# Lab notebook: a nanobody against an *Acinetobacter ursingii* META domain protein

The target was a META domain-containing protein from *Acinetobacter ursingii*, a bacterium known as an opportunistic pathogen. The sequence used may be a single domain of it.

Target sequence: MLYQQHWVATEINGFQVESSEKTPQIQFDSSSKRFSGSDGCNQIMGSFNTTDDHLSFGQIASTKMMCPDANSLTATQYQQALAKVTSYRASSQLLVLFDQNGQTLIAFKKADT

The binder was a nanobody of 122 residues, numbered here straight along the chain rather than by an antibody scheme.

Starting nanobody: QVQLQESGGGLVQAGGSLRLSCAASGSTLIIYTMGWYRQAPGKEREFVATIDVFGTTNYADSVKGRFTISRDNAKNTVYLQMNSLKPEDTAVYYCAVYRLRRPPYSADNAYWGQGTQVTVSS

Co-folded model of the target and the binder:
């Protein structure tokens, strides 16, 4: 369920993220163990590890675009949340990422292709 | 601020059925876990059932096979179908919602409804 889906963020750290072309998004490649996507301002990529329901992200590589303050704030919050991820749950329509205490960090919906 | 509205309680004879509902409003955020607790007079509040946003359920042993929890994610509403009711099921039933994946839950991690009375006569 995690792979072969484009995920678009709907909330970050208990705040709703409005849908737009600047919404954070992520995709996971099972063969390379690499993720790619956007934090709402820059393109981001890096490694991830998963076993069962555990998930962690390695160092995040990012482009260096300047963005409006609202997009830069969202991007910062998104990357900070990714760094705290320790587990996930996924279906064909919904992805939720959690911190070590089981709190929801980021929720995503399936993107329409 | 999440607001919870329970309904469906009442008086029923032993062996009967009731369906409780609890609608959550006031937030657009995902409610990861929804559930039911109950409190009989003179007793501590006890767990009945939970269901997460993916449909995974958990039941207290005392209600397994008789109660069914379900949810409608589009309406942020949780239901408890209670069949084969017994006098010992008599209690105030409370709806609870959480953003936590797993217990334990605390008052700071939960929003609670006002409760709905269920009375099962013999």

Everything below, structures and outcomes alike, came from a structure prediction model's reading of the interface; nothing was measured at the bench.

## The site

The site combined strand residues (T10, E11, S87 to A90, L94, V96, F98, L105, A107, K109) with loop residues (N13, G14, Q16, D53, S91, N101 to T104). It offered a greasy patch around L94, V96 and F98, a positive charge at R89, and negative charges at E11 and D53.

In the starting model, the binder's CDR2 did most of the work. F54 lay across target R89, A90, S91, L94 and V96, with V53 beside it on L94. D52 formed a salt bridge with R89, and T56 hydrogen-bonded to the same arginine. From CDR3, R101 rested on G102. This design was the first reference; each mutant was compared with the reference of its day.

## Y32→G + L100→N

Binder Y32 (CDR1) and L100 (CDR3) had no steady target contact in the reference. Both were changed together, to glycine and asparagine.

Applied to the reference, the pair was predicted to disfavor binding, by a plain margin. The reference stayed. N100 did find partners, hydrogen-bonding to the backbone of target N101 and lying against G102, while binder R99 picked up contacts with G14 and T104. The added contacts don't explain the loss, and the two edits can't be separated.

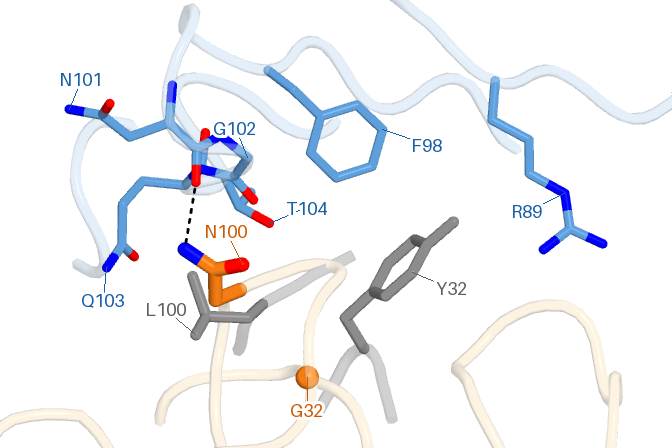
Y32→G and L100→N in close-up, with the old side chains gray, the new ones orange, and target residues R89, F98, N101, G102, Q103 and T104 blue. Here and below, any dashes link polar atoms that lie close in one sampled model; some don't hold up in repeat predictions, and the text doesn't count them.

## R102→Y

Binder R102, in CDR3, made only a faint contact with target G102 in this model. The edit put a neutral aromatic ring in place of its positive charge.

Looked at R102→Y today. Predicted call: reduces binding, by a large margin. The reference stayed. Y102 made a slight contact with target D53 instead. A likely reason is the missing positive charge, which would have suited that acidic neighbor.

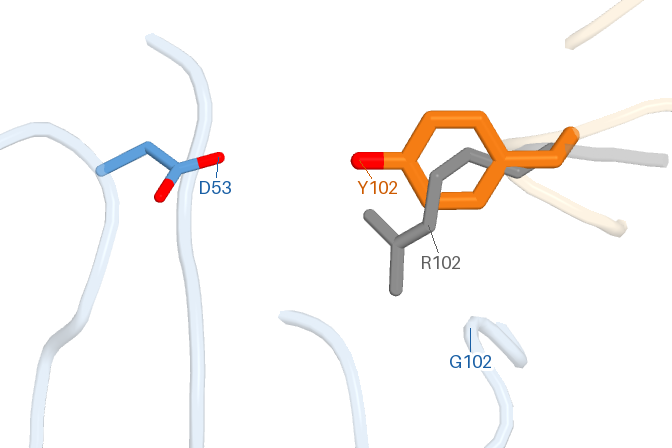
Close-up of R102→Y with target residues D53 and G102.

## Y32→M + F54→Y

Y32 again had no steady partner. F54 was the broad CDR2 contact, covering target R89, A90, S91, L94 and V96. The mutant carried methionine at 32 and tyrosine at 54.

With both edits, the association of this binder with the target was predicted to deteriorate sharply, so the reference was kept. The model gave no reliable placement for either new residue. Tyrosine's added polar hydroxyl may have sat poorly against the greasy patch, but the Y32 edit could share the blame.

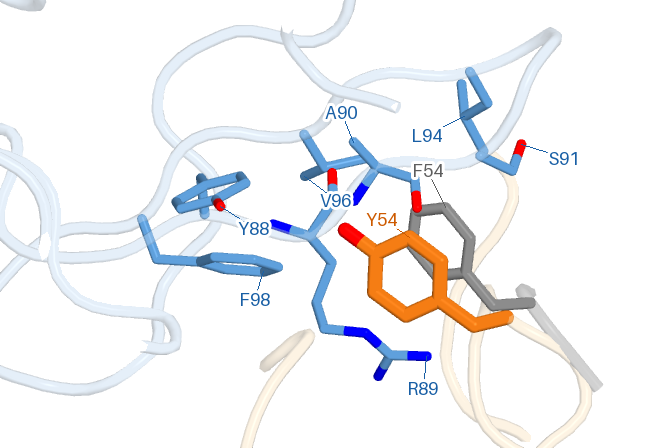
Close-up of F54→Y, laid onto the earlier design's pose, with target residues Y88, R89, A90, S91, L94, V96 and F98.

## V53→P

V53 sat next to F54 in CDR2 and rested on target L94. This edit, made alone, swapped it for proline.

Applied to the reference, V53→P was predicted to favor binding, by a plain margin. The mutant became the new reference. P53 touched L94 more lightly than valine had. Elsewhere, binder I31 gained a contact with E11 and R101 lost its contact with G102. This modest reshuffle doesn't clearly explain the gain.

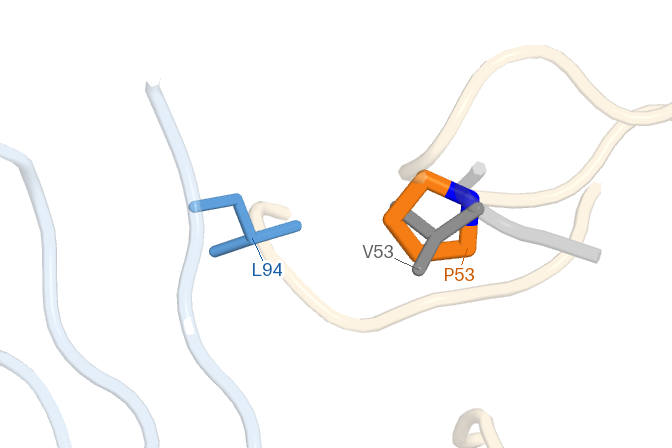
Close-up of V53→P with target residue L94.

## P53→V + A107→G

This mutant returned position 53 to valine and also changed the binder's own A107, in CDR3, to glycine. P53 had touched L94 lightly; the binder's A107 had touched nothing steadily.

Looked at the pair today. Predicted call: reduces binding, by a large margin. The reference, with P53, stayed. V53 regained its fuller contact with L94, but I31 lost E11 and R102 lost S87. Valine alone would merely have restored the starting design, which trailed by less, so A107→G probably added to the harm. G107 made no steady contact that would show how.

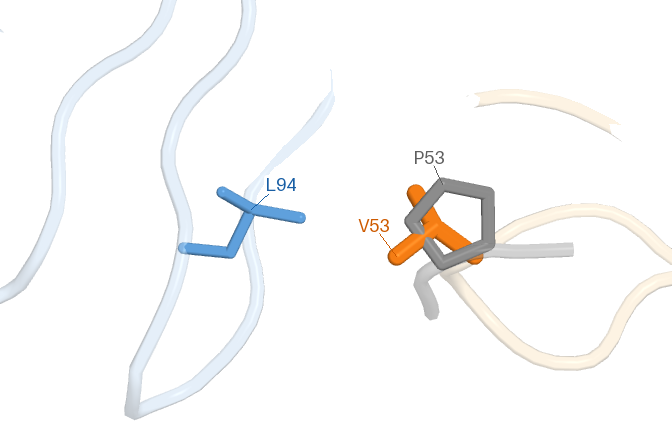
Close-up of P53→V with target residue L94.

## F54→W + R99→S

F54 still covered R89, A90, S91, L94 and V96. R99, in CDR3, formed a salt bridge with target E11, and its side chain hydrogen-bonded to the backbone of T104. The edits brought in a larger aromatic ring at 54 and a small, neutral side chain at 99.

With these edits, the association of this binder with the target was predicted to worsen greatly, and the reference was kept. Neither new residue was placed with confidence. Serine could not replace arginine's charge opposite E11, which may be part of the reason; the share due to tryptophan is unknown.

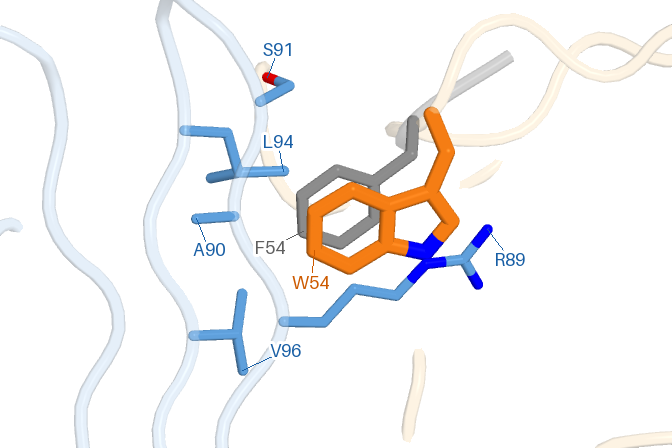
Close-up of F54→W with target residues R89, A90, S91, L94 and V96.

## R99→E + L100→H

R99 held the same contacts with E11 and T104. L100, beside it, lay against target V96 and F98 in this reference, and its backbone hydrogen-bonded to T104. The mutant carried glutamate and histidine.

Applied to the reference, the pair was predicted to disfavor binding strongly. The reference stayed. The model could not settle either side chain. Glutamate would have set a negative charge near the negative E11, a probable source of repulsion, though the histidine edit was not tested apart from it.

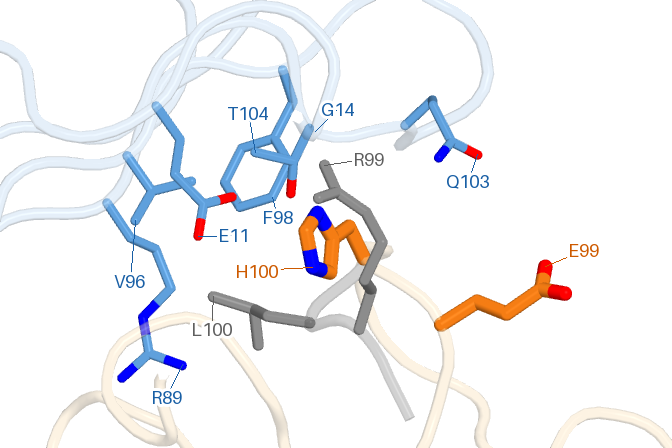
Close-up of R99→E and L100→H with target residues E11, G14, R89, V96, F98, Q103 and T104.

## P53→F

P53 made its light contact with target L94. This single edit put a large aromatic ring there.

Looked at P53→F today. Predicted call: reduces binding, by a large margin. The reference kept its proline. F53 had no dependable position in the model. Size is the likeliest objection, since the smaller proline and valine had both been placed beside L94.

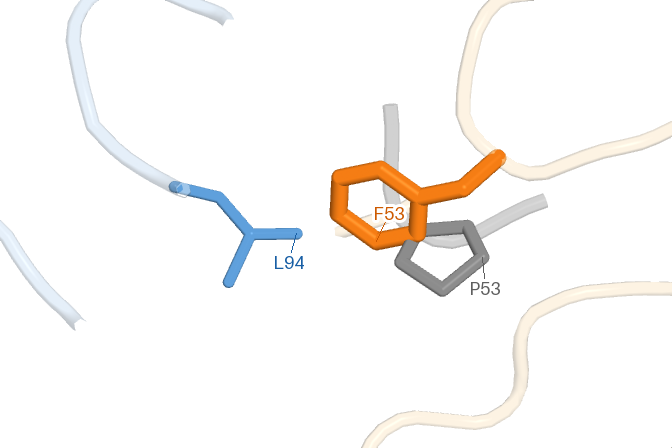
Close-up of P53→F with target residue L94.

## R99→D + R101→H

R99 paired with E11 and reached the T104 backbone. The side chain of R101 hydrogen-bonded to the backbone of target N101. The edits were aspartate at 99 and histidine at 101.

With this pair, the association of this binder with the target was predicted to deteriorate badly, and the reference was retained. No trustworthy contacts emerged for D99 or H101. As with glutamate, an acidic residue near E11 probably invited repulsion; what H101 contributed can't be told.

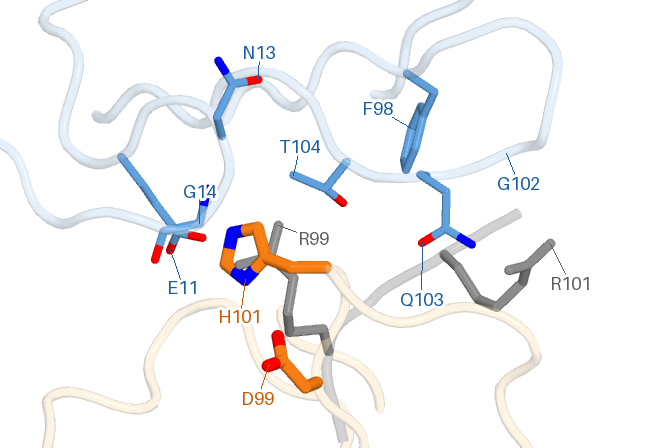
Close-up of R99→D and R101→H, laid onto the earlier design's pose, with target residues E11, N13, G14, F98, G102, Q103 and T104.

## I30→Y

I30, in CDR1, lightly touched target T10 and L94. Tyrosine, tried alone, offered a larger side chain with a polar end.

Applied to the reference, I30→Y was predicted to be binding-neutral. The edit was not carried forward. Y30 hydrogen-bonded to T10 and lay against T10, E11 and L94. The contacts alone don't say why this richer set brought no predicted gain.

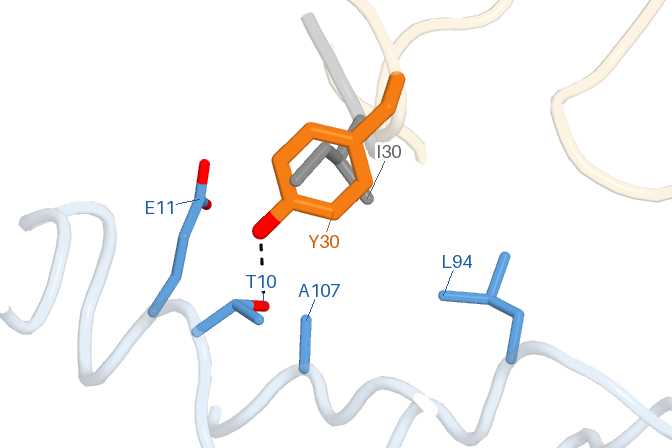
Close-up of I30→Y with target residues T10, E11, L94 and A107.

## I31→P + D52→G

I31, in CDR1, rested on target E11 and T104. D52, in CDR2, held the salt bridge with R89. The mutant carried proline and glycine in their places.

Looked at the two edits today. Predicted call: reduces binding, by a large margin. The reference stayed. Neither position could be modelled reliably afterwards. Glycine has no charge to offer R89, so the lost salt bridge is a plausible cause, with I31→P an untested partner in it.

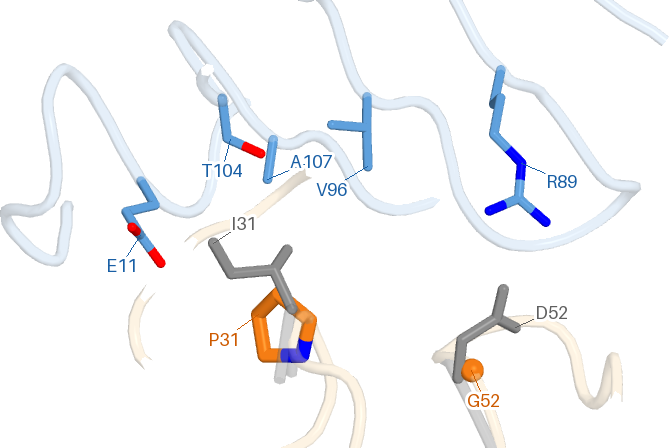
Close-up of I31→P and D52→G, laid onto the earlier design's pose, with target residues E11, R89, V96, T104 and A107.

## F54→L + R99→Y

F54 spanned the patch from R89 to V96, and R99 served E11 and T104. Here phenylalanine became leucine, which is greasy but not aromatic, and arginine became tyrosine, which is aromatic but uncharged.

With both edits, the association of this binder with the target was predicted to decline severely. The reference was unchanged, and the model left both new side chains unresolved. Losing the ring at 54 or the charge at 99 could each have hurt, and this mutant can't say which mattered more.

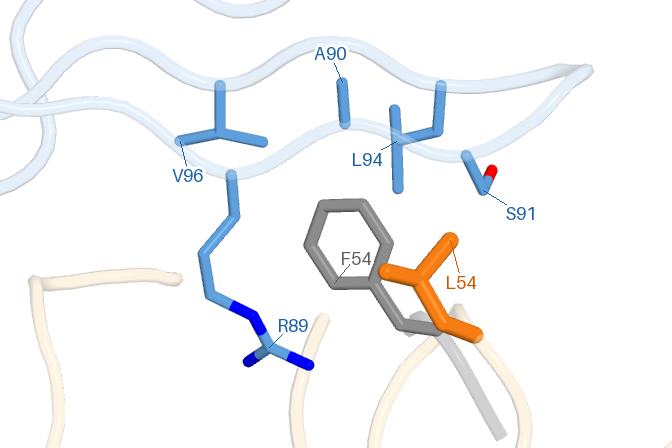
Close-up of F54→L, laid onto the earlier design's pose, with target residues R89, A90, S91, L94 and V96.

## I31→T + R102→S

I31 lay on E11 and T104. In this reference, R102 was a busy residue: a salt bridge with target D53, contacts with S87, F98 and G102, and a backbone-to-backbone hydrogen bond with G102. Threonine and serine replaced the two.

Applied to the reference, the pair was predicted to disfavor binding by a wide margin. The reference stayed. Neither replacement had a confident placement. Serine is short and neutral, so the loss of charge opposite D53 probably counted, though I31→T was never isolated.

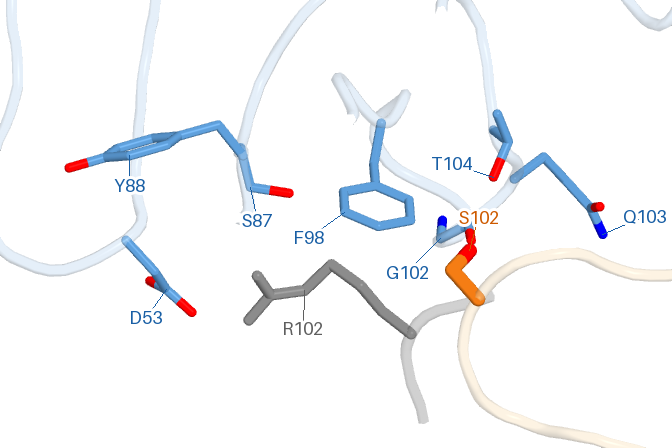
Close-up of R102→S, laid onto the earlier design's pose, with target residues D53, S87, Y88, F98, G102, Q103 and T104.

## R102→D

The same R102, with its salt bridge to D53, was now changed alone, to aspartate.

Looked at R102→D today. Predicted call: reduces binding, by a large margin. Arginine remained in the reference. D102 kept the backbone hydrogen bond with G102, touched F98 and hydrogen-bonded to S87, yet it also sat close to D53. Two negative charges side by side are the likely problem, and the surviving contacts did not make up for it.

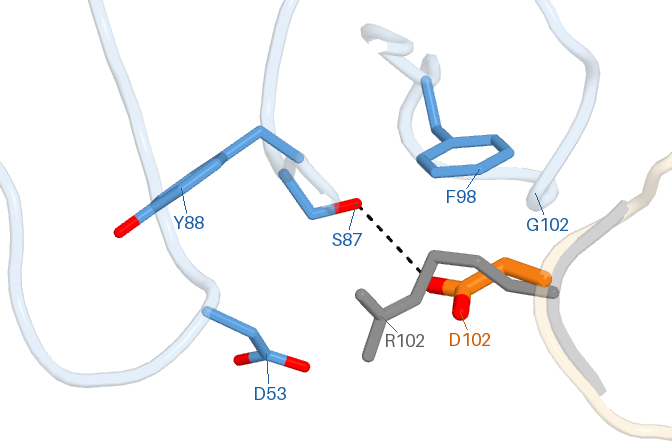
Close-up of R102→D with target residues D53, S87, Y88, F98 and G102.

## R99→D + R102→F

Two CDR3 arginines changed at once: R99, paired with E11, became aspartate, and R102, paired with D53, became phenylalanine.

With the double edit, the association of this binder with the target was predicted to fall away sharply. The reference held. Neither residue was positioned dependably. The mutant gave up positive charge opposite both acidic target residues, a reasonable explanation that leaves the two shares unknown.

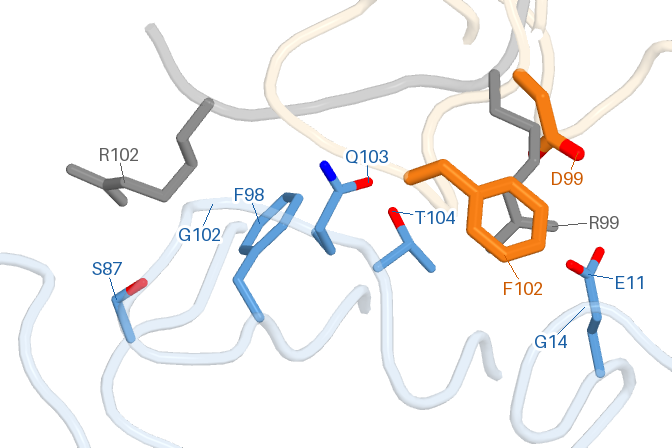
Close-up of R99→D and R102→F, laid onto the earlier design's pose, with target residues E11, G14, S87, F98, G102, Q103 and T104.

## I31→A + R102→P

I31 lay on E11 and T104, and R102 kept its salt bridge and surrounding contacts. Alanine trimmed the first; proline replaced the second.

Applied to the reference, this pair was predicted to disfavor binding strongly, and neither edit was kept. A31 made slight contacts with target E11, T104 and A107, while P102 only grazed G102. L100 also lost V96, and R101 lost its hydrogen bond to the N101 backbone. The missing charge at 102 is the likelier culprit, though the pair alone can't prove it.

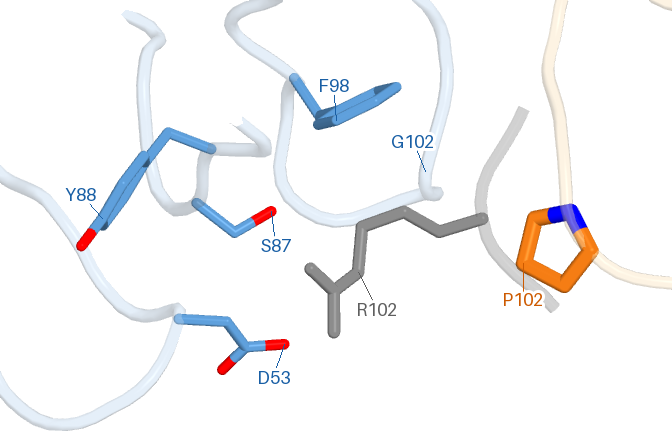
Close-up of R102→P with target residues D53, S87, Y88, F98 and G102.

## I31→A + N58→R

The alanine edit at 31 returned, now joined by arginine at N58, a CDR2 position with no steady target contact.

Looked at the combination today. Predicted call: enhances binding, by a plain margin. Both edits entered the new reference. A31 touched E11, V96 and target A107 only lightly, and R58 still had no steady partner. R99 gained a contact with G14 but gave up its salt bridge with E11. These contacts don't explain the gain, and neither edit can claim it alone.

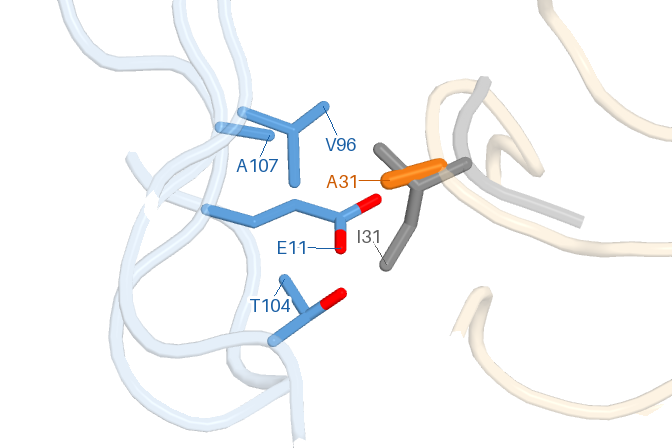
Close-up of I31→A with target residues E11, V96, T104 and A107.

## P103→E

P103, in CDR3 next to R102, had no steady target contact. This single edit gave it a negatively charged side chain.

With P103→E, the association of this binder with the target was predicted to deteriorate, by a plain margin. The reference kept P103. E103 made no steady contact either, so the interface offers no explanation.

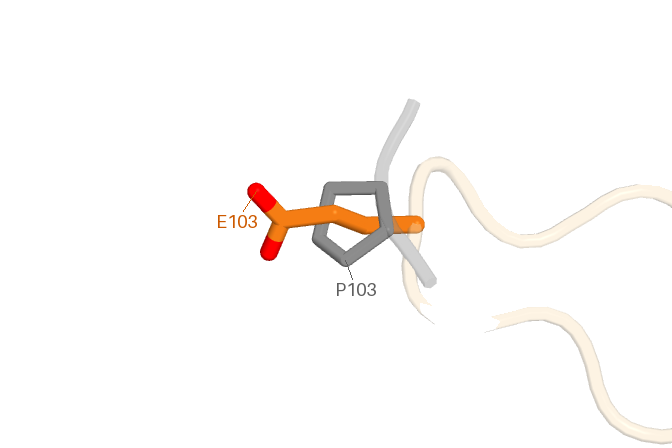
Close-up of P103→E, with no target residue near enough to be drawn.

## The final design

The best design of the run was the reference carrying V53→P, I31→A and N58→R. It was predicted to bind far better than the starting nanobody, with a confidently modelled interface.

Final nanobody: QVQLQESGGGLVQAGGSLRLSCAASGSTLIAYTMGWYRQAPGKEREFVATIDPFGTTRYADSVKGRFTISRDNAKNTVYLQMNSLKPEDTAVYYCAVYRLRRPPYSADNAYWGQGTQVTVSS

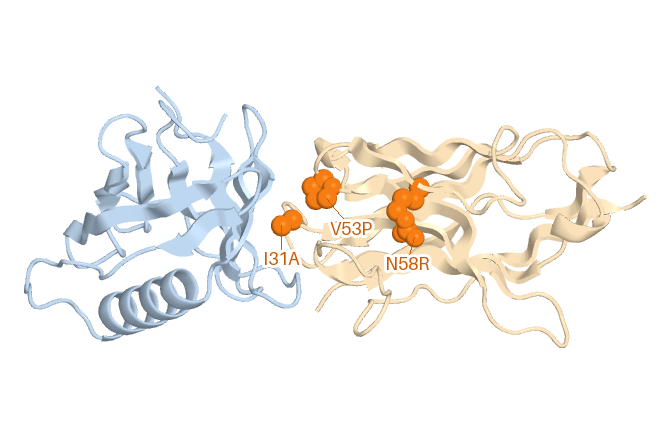
The whole final complex, with the target pale blue, the binder pale orange, and the side chains that differ from the start shown as orange spheres.

## What this target wants from a binder

The predictions favored arginine at binder position 102 most clearly. It faced D53, and all five replacements fell far behind, tyrosine and aspartate as single edits. A long, positively charged side chain suits this spot; an acidic one should be avoided.

At 54, they favored phenylalanine over the greasy patch and R89. Tyrosine, tryptophan and leucine all did much worse, but each came with a second edit. D52 supplied the negative charge for R89, and its only replacement, glycine, was also tested in a pair.

Arginine was favored at 99, with similar doubt, because every replacement there was paired. The final model lost the E11 salt bridge yet kept the side chain's hydrogen bond to the T104 backbone, so that salt bridge does not look essential. Acidic residues still look like a poor choice near E11.

L100 gave V96 and F98 a greasy partner, and R101 reached the N101 backbone; their replacements were tested only in pairs. At 53, proline was preferred to valine, and bulky phenylalanine is best avoided. Position 30 accepted isoleucine or tyrosine about equally. Alanine at 31 is supported only together with arginine at 58.

More contacts did not reliably mean a better prediction. Residues with no steady contact, such as P103, still mattered, so they deserve the same care as those touching the target.